The site on this target, a GAF domain-containing protein, poses a mixed chemical problem. A binder has to cover nonpolar side chains, accommodate the acidic residues beside them, and meet loops whose exposed backbone would otherwise hydrogen-bond to water. The binder here is a 63-residue minibinder that approaches with two helices. All structures and binding effects described below are computed predictions, not measurements.

Target sequence: MSAMITDAVFQQTFRAMQQKPGVILFTALQWIPQRSSLKRLFTSHPADYPVGGEKTVEISPGWLGTVIEDKKPFLAPDLEALREVFSDSQLIQQLGCGAVINVPVLDQQHNVVGVLALLDAEGKYTQQSVETAVDVINANLSALVQAFEAHPTESPEAPAKDTV

Starting binder sequence: MTFEEFLIEFQYFLIYVKKFFEWARKKREKGVDLLNDPEFRRALRFVIRMAEYHLKKFRELLQ

Structure prediction before any mutation:
């Protein structure tokens, strides 16, 4: 599957999420189990929030336990909750965002292949928003799984930020 | 997997373990009873799985 075809799947998902539950910033994060890290494969805002960074060292262990280990969606409804989890909260805030939904994407063997992130204004998202996002993902699940699996997980970059 | 790739993967694990202990310490400072806290137990289970992966890789290097 070519990079253009996988971008189309993520772009279609972004457009669906814009309809409901609503989203300002949408990203697709590849799960790399060998390094316990996430790599951004897609962003709706490539100039401001580009692809390519691996985030493990910037993500709360509580979040990893919820989303990766327990395979459950995560909701940070306000800036306080978001700051407890993500070190790049200031950049997210500059884009007009103060709430996040993360939904793990599972293959047929129930392994996490990636995580979709929806970000919008503080207070925009509720538990109903999470359920709606999950429904959008499930409507196109096999295409999303294929899109994540089309990207190789080899050749890591050395760890960055707070690690050196 | 090359040995160089293994070393990079292990560096990520060590960094995560450091982050895990810092995060756990902060929870304890807030008065959380860690061993009875579901969030801590989930995070600990994740750390255990990562440790098991790396132990397996260490054993393979001794072959």

Each variant is built on the working design, the best one so far, and compared with it.

## Variant 1: W23R and M50L

Here W23R and M50L are examined together, and predicted binding is diminished. In the starting design, W23 of the first helix lies against target P61 and G62, while M50 of the second rests on target S36. The variant has no reliable pose. Losing a flat ring over proline and glycine is a plausible cause, but the two substitutions cannot be separated.

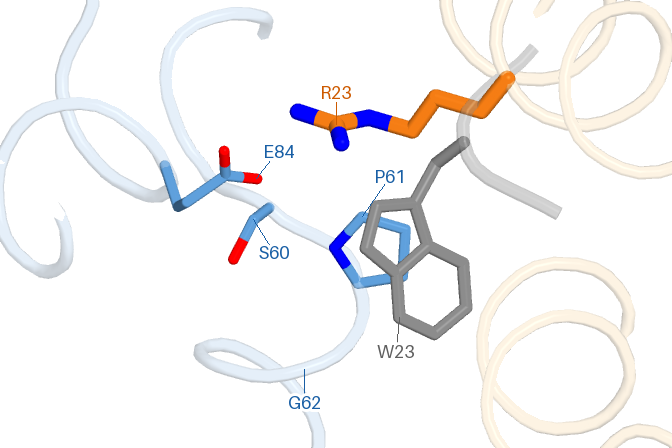
W23R near target P61, G62 and E84, with the old side chain gray, the new one orange and target residues blue. Here and below, any dashes link polar atoms that lie close in one sampled model; the text follows the consensus of the predictions, so the two can differ.

## Variant 2: R45P

With R45P in place, the binder is predicted to bind more loosely. R45, in the second helix, leans on target E69 and forms a salt bridge with D70. Proline has no charge to offer and lacks the amide hydrogen that a helix needs. Either could explain why no dependable pose emerges.

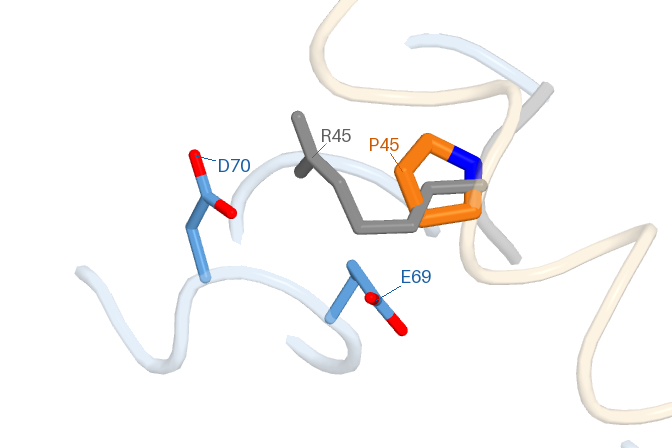
R45P beside target E69 and D70, with the variant laid onto the earlier design's pose.

## Variant 3: I48R and M50R

The computed effect of I48R with M50R, both in the second helix, is favorable for binding. Where methionine merely touched target S36, R50 hydrogen-bonds to it and to the backbone of target P33, although binder F46 loses its own contact with S36. Position 48 makes no lasting contact before or after. A long hydrogen-bond donor suits this polar loop, so R50 is the likelier contributor, though it is not isolated. Both substitutions enter the working design.

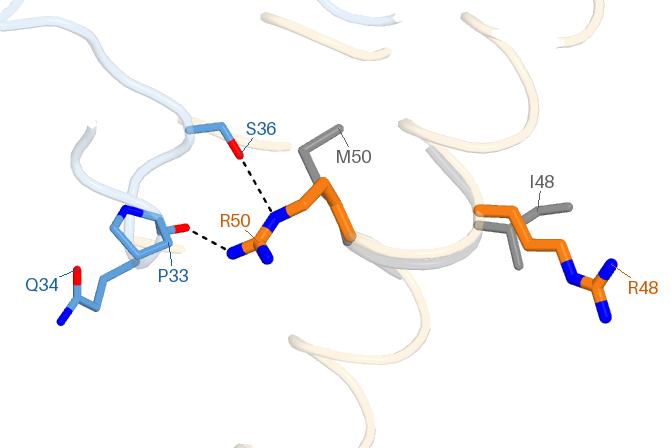
M50R and I48R, shown with target P33, Q34 and S36.

## Variant 4: K19L and R50I

Judged against the working design, K19L with R50I confers essentially no change in predicted binding. K19, in the first helix, hydrogen-bonds to the backbone of target V57 and I59 and touches V57 and P61; leucine keeps only the packing on V57. I50 gives up arginine's hydrogen bonds and just grazes target S36. The contacts do not explain why these losses cost so little, and one substitution may offset the other. Neither is kept.

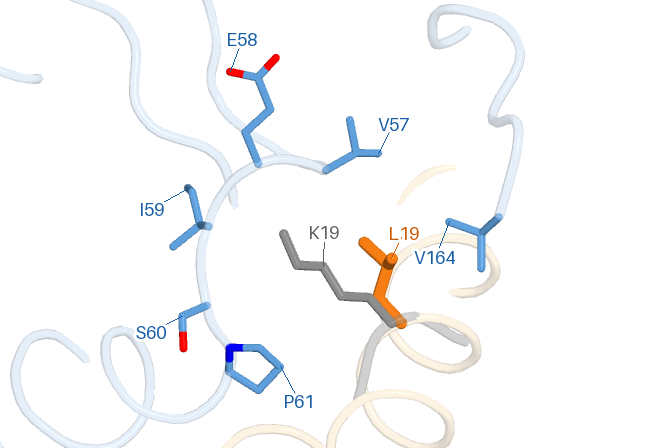
K19L beside target V57, E58, I59 and P61.

## Variant 5: E9K and R50Q

Under E9K and R50Q, interaction with the target is predicted to be disfavored. E9, in the first helix, rests on target Q34 and P156, whereas lysine finds no stable partner. Q50 still bonds to target S36 but loses the P33 backbone. Binder Q11 and Y12 also leave target P159, and Y12 leaves R35. The reversed charge near target R35 and the shorter donor could both contribute.

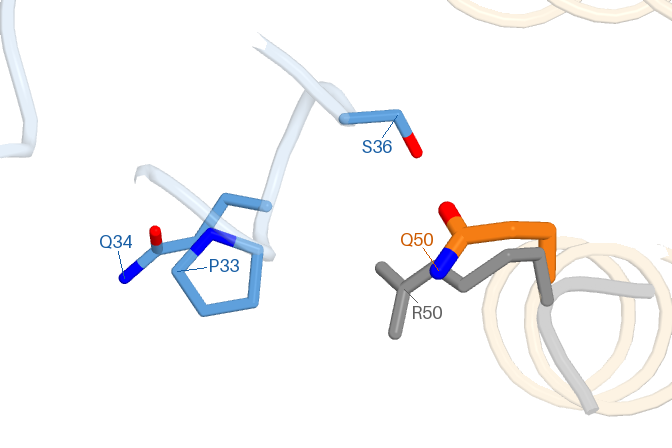
R50Q with target P33, Q34 and S36.

## Variant 6: Y16N

Y16N is examined next, and it greatly enhances predicted binding. The tyrosine, in the first helix, packs against target L64, while asparagine only brushes R35, S36, T56 and L64. Such light contacts do not by themselves account for the gain. My reading is that the ring is too bulky for this partly polar spot, and a small amide lets the helix settle. N16 is carried forward.

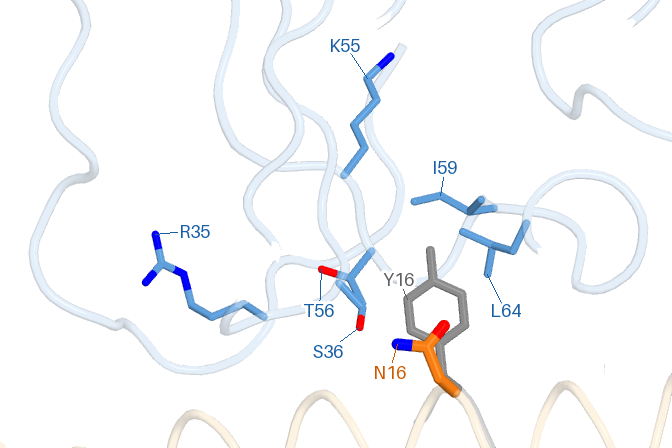
Y16N among target R35, S36, T56 and L64.

## Variant 7: R49E and R50G

Once R49E and R50G are introduced, the binder is expected to bind far more loosely, and it has no credible pose. R49 forms a salt bridge with target E69, so glutamate would set like charges together. Glycine removes the R50 bond to the target P33 backbone and tends to destabilize a helix. Their shares of the loss are unknown.

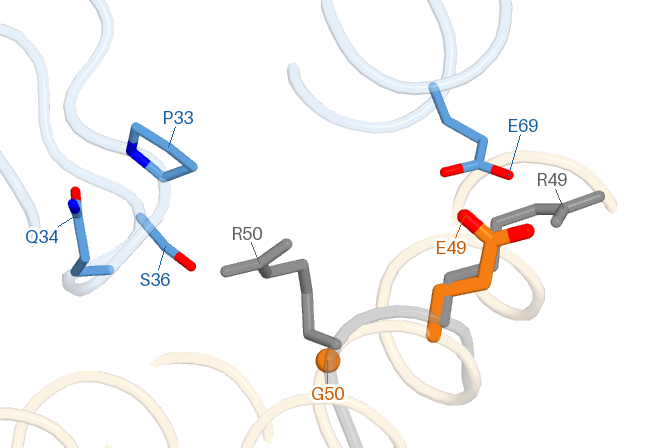
R49E and R50G with target P33, Q34, S36 and E69.

## Variant 8: Y12L and A43Q

The modelled effect of Y12L with A43Q is strongly unfavorable. Y12, in the first helix, touches target R35, T56, A158 and P159 and hydrogen-bonds to the backbone of E157. Leucine has neither its reach nor its hydroxyl. In the second helix, glutamine adds bulk where A43 meets target P61. Either change might leave the binder as it is here, without a settled pose.

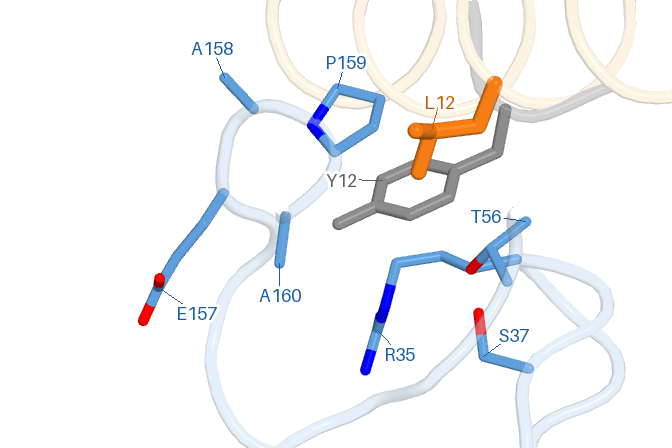
Y12L near target R35, T56 and E157 to P159, with the variant laid onto the earlier design's pose.

## Variant 9: W23S

Compared with the working design, W23S confers sharply diminished predicted binding, with no trustworthy pose. This time position 23 changes alone. Target P61 and G62 offer a surface that a broad indole can cover, since glycine has no side chain in the way. Serine is presumably too small and polar to do that.

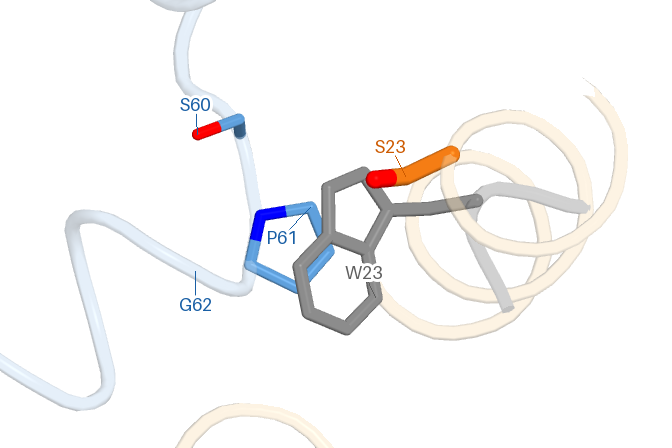
W23S beside target S60, P61 and G62.

## Variant 10: F46M and Y53H

With F46M and Y53H, interaction is heavily disfavored in the prediction, and the pose becomes uncertain. F46 sits in a largely hydrophobic patch formed by target W31, L64, I68 and E69, while Y53, further along the second helix, touches target Q34. Flexible methionine may fill the patch less well than a rigid ring, but the smaller histidine could share the blame.

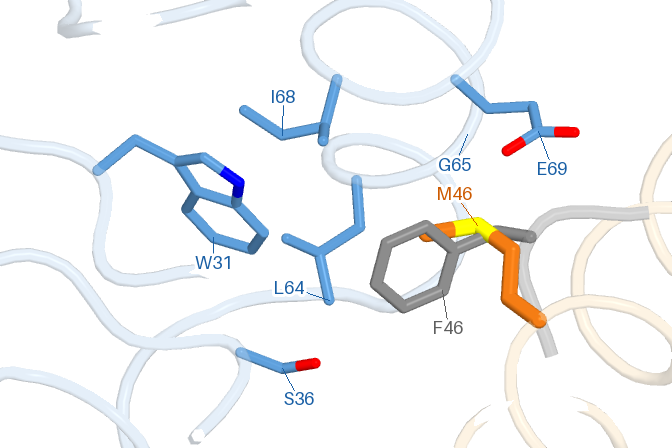
F46M among target W31, L64, I68 and E69.

## Variant 11: A43L

Here A43L is examined alone, and computed binding is greatly diminished. The alanine methyl sits against target P61, and with leucine the binder cannot be placed reliably. Both side chains are nonpolar, so size is the likely problem: leucine probably holds the second helix away from the target.

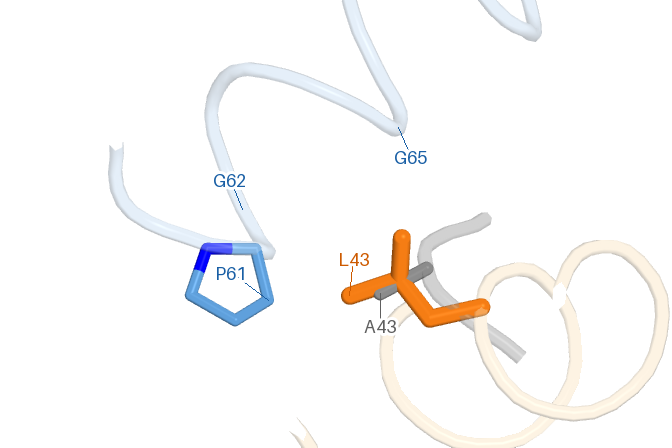
A43L next to target P61, G62 and G65.

## Variant 12: E5D and A43R

Carrying E5D and A43R, the binder is predicted to bind much more loosely, again without a convincing pose. E5, early in the first helix, has no persistent contact at this stage. Arginine replaces the methyl against target P61. Although E5D is not separated out, the result agrees with glutamine and leucine in suggesting little room at 43.

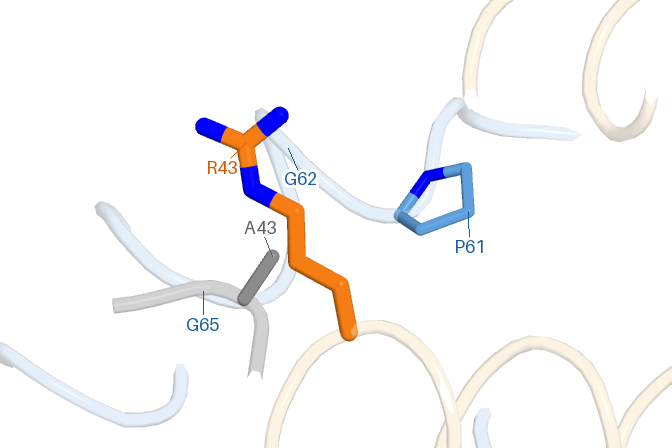
A43R next to target P61, G62 and G65.

## Variant 13: F3R and K19L

The predicted effect of F3R with K19L is favorable. Position 3, near the binder's N terminus, stays clear of the target with either residue. L19 gives up lysine's contacts with target V57 and P61, including the V57 backbone bond, and lies against E58 instead. Binder R50 gains a hydrogen bond to the target Q34 backbone. A benefit from leucine would fit its having offset R50I earlier, but F3R may also act indirectly. Both are retained.

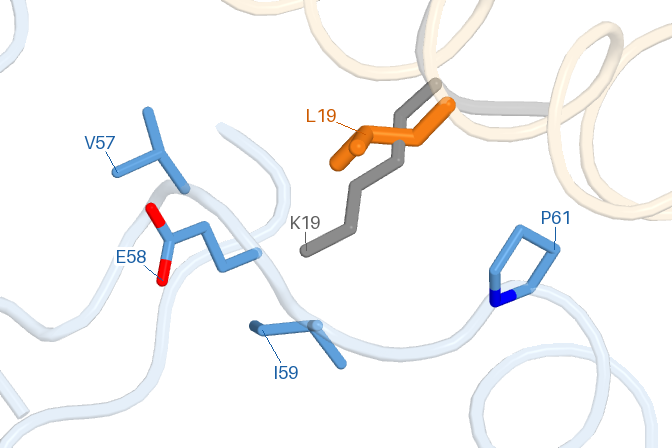
K19L with target V57, E58, I59 and P61.

## Variant 14: E5Q and W23R

Set against the working design, E5Q with W23R confers much weaker predicted binding. Position 5 now touches target P156 with either residue. R23 abandons target P61 and G62 for E84, bonding to its backbone. Binder F20, E39 and R42 lose target P61, G62 and D70 as packing partners, respectively, while Y12 picks up target S37 and E54, and L19 reaches P61. The binder appears to shift without its tryptophan, and the new contacts do not compensate.

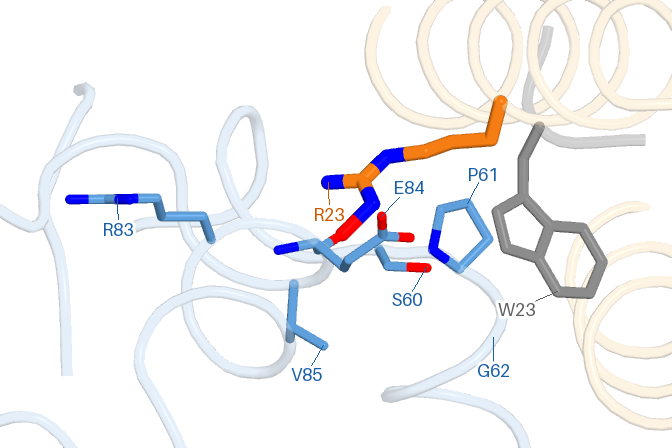
W23R with target P61, G62 and E84.

## Variant 15: E22A

Under E22A, interaction with the target is expected to be essentially unaffected. Neither residue at this first-helix position engages the target, so there is little to gain or lose. The working design keeps E22.

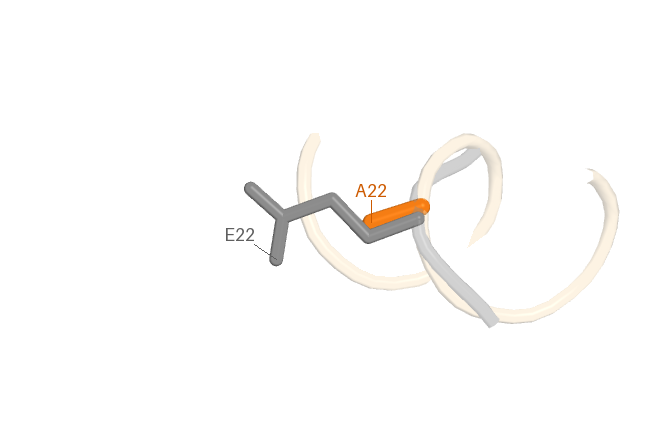
E22A, with no target residue close enough to be drawn.

## Variant 16: E9D and N16Q

E9D and N16Q are examined as a pair, and modelled binding is diminished. D9 keeps target Q34 and adds a salt bridge with R35. N16 by now hydrogen-bonds to target S36; glutamine retains that bond and also reaches the backbone of R35 and S36. However, binder Y12 loses its packing on target E157 and A158, and R50 its bond to the Q34 backbone. The new local bonds may come at the expense of the wider fit.

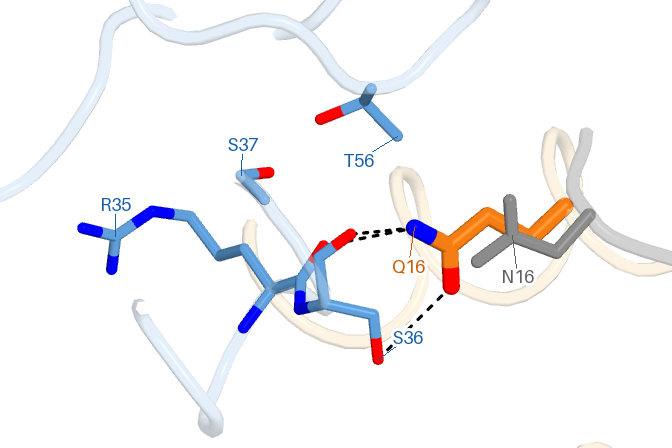
N16Q near target R35, S36, S37 and T56.

## Variant 17: E22A and V47I

With E22A and V47I in place, the binder is predicted to bind about as before. Neither position 22 nor position 47, in the second helix, holds a contact with the target. Binder Y12 slips from target T56 and E157 at no evident cost. The pair is not adopted.

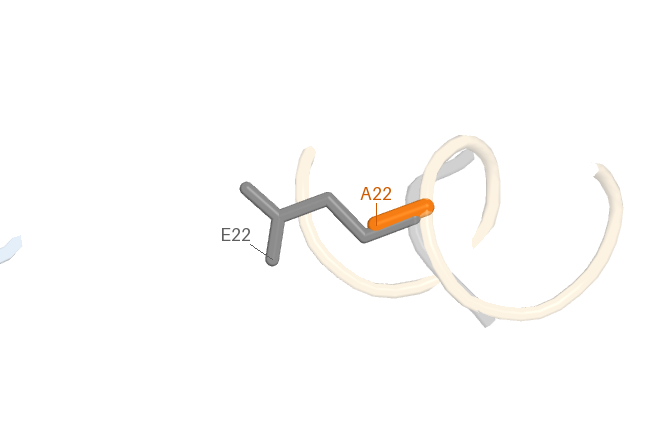
E22A, shown without target residues because none lies near enough.

## Variant 18: R50F

The computed effect of R50F is strongly unfavorable. Arginine bonds to target S36 and the backbone of P33 and Q34, whereas phenylalanine only packs on R35 and S36. Binder H54 takes up the Q34 backbone, and Y12 loses its packing on target E157. Because isoleucine was tolerated here alongside K19L, lost hydrogen bonds may be only part of the cause; a rigid ring probably also fits this loop poorly.

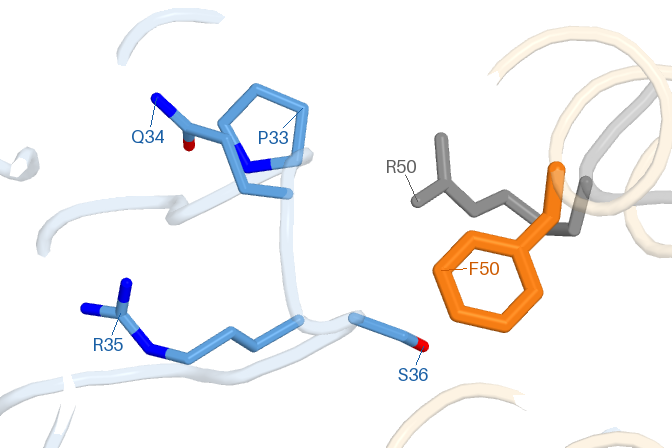
R50F against target P33, Q34, R35 and S36.

## Variant 19: K30G

Relative to the working design, K30G confers no appreciable change in predicted binding. K30, late in the first helix, only skims target E84, and glycine loses that marginal contact. Binder L19 gains packing on target V57 while Y12 loses it on E157. Lysine stays.

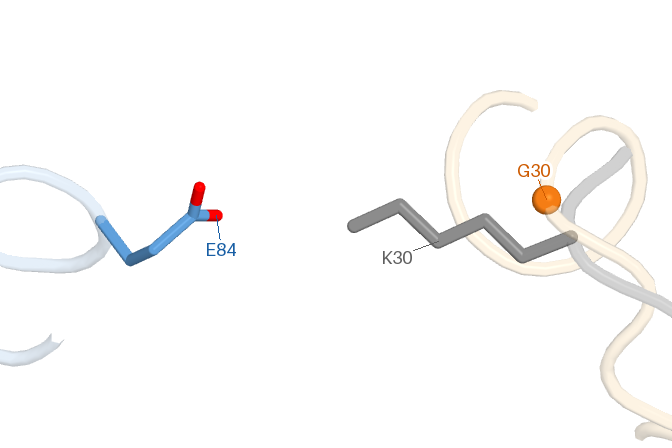
K30G near target E84.

## What the target wants

The best design overall is variant 13, which carries F3R, Y16N, K19L, I48R and M50R. Its interface is modelled with confidence, and its predicted binding is far better than that of the start.

Final binder sequence: MTREEFLIEFQYFLINVKLFFEWARKKREKGVDLLNDPEFRRALRFVRRRAEYHLKKFRELLQ

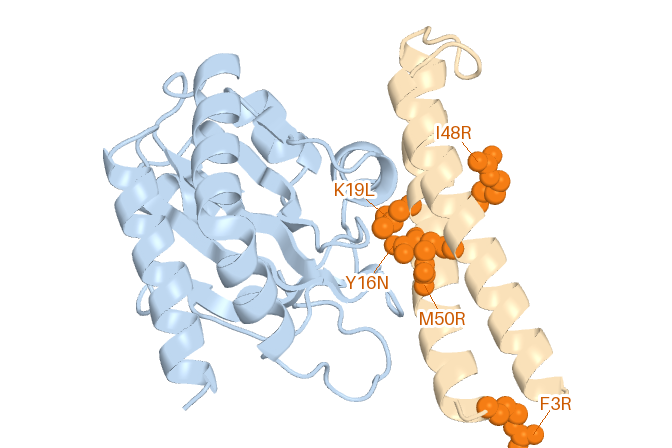
The final complex, with the target pale blue, the binder pale orange and side chains that differ from the start as orange spheres.

The predictions favor a nonpolar center, with binder W23 over target P61 and G62, F20 and a small A43 against P61, and F46 in the patch around W31, L64 and I68. On one side, binder R42, R45 and R49 supply positive charge for target E69 and D70. On the other, a compact amide at 16 and a long donor at 50 meet target S36 and its neighboring loop, while Y12 links target R35 and T56 to E157 through P159. Leucine suits 19, although it, like Y12, F46 and R49, is only tested in paired substitutions. Positions 22, 30 and 47 tolerate the changes tried.

The predictions argue against replacing W23, enlarging A43, placing an aromatic ring at 16 or 50, and putting proline or acid into the helical arginine cluster. Extra hydrogen bonds appear to help only when the surrounding fit is preserved.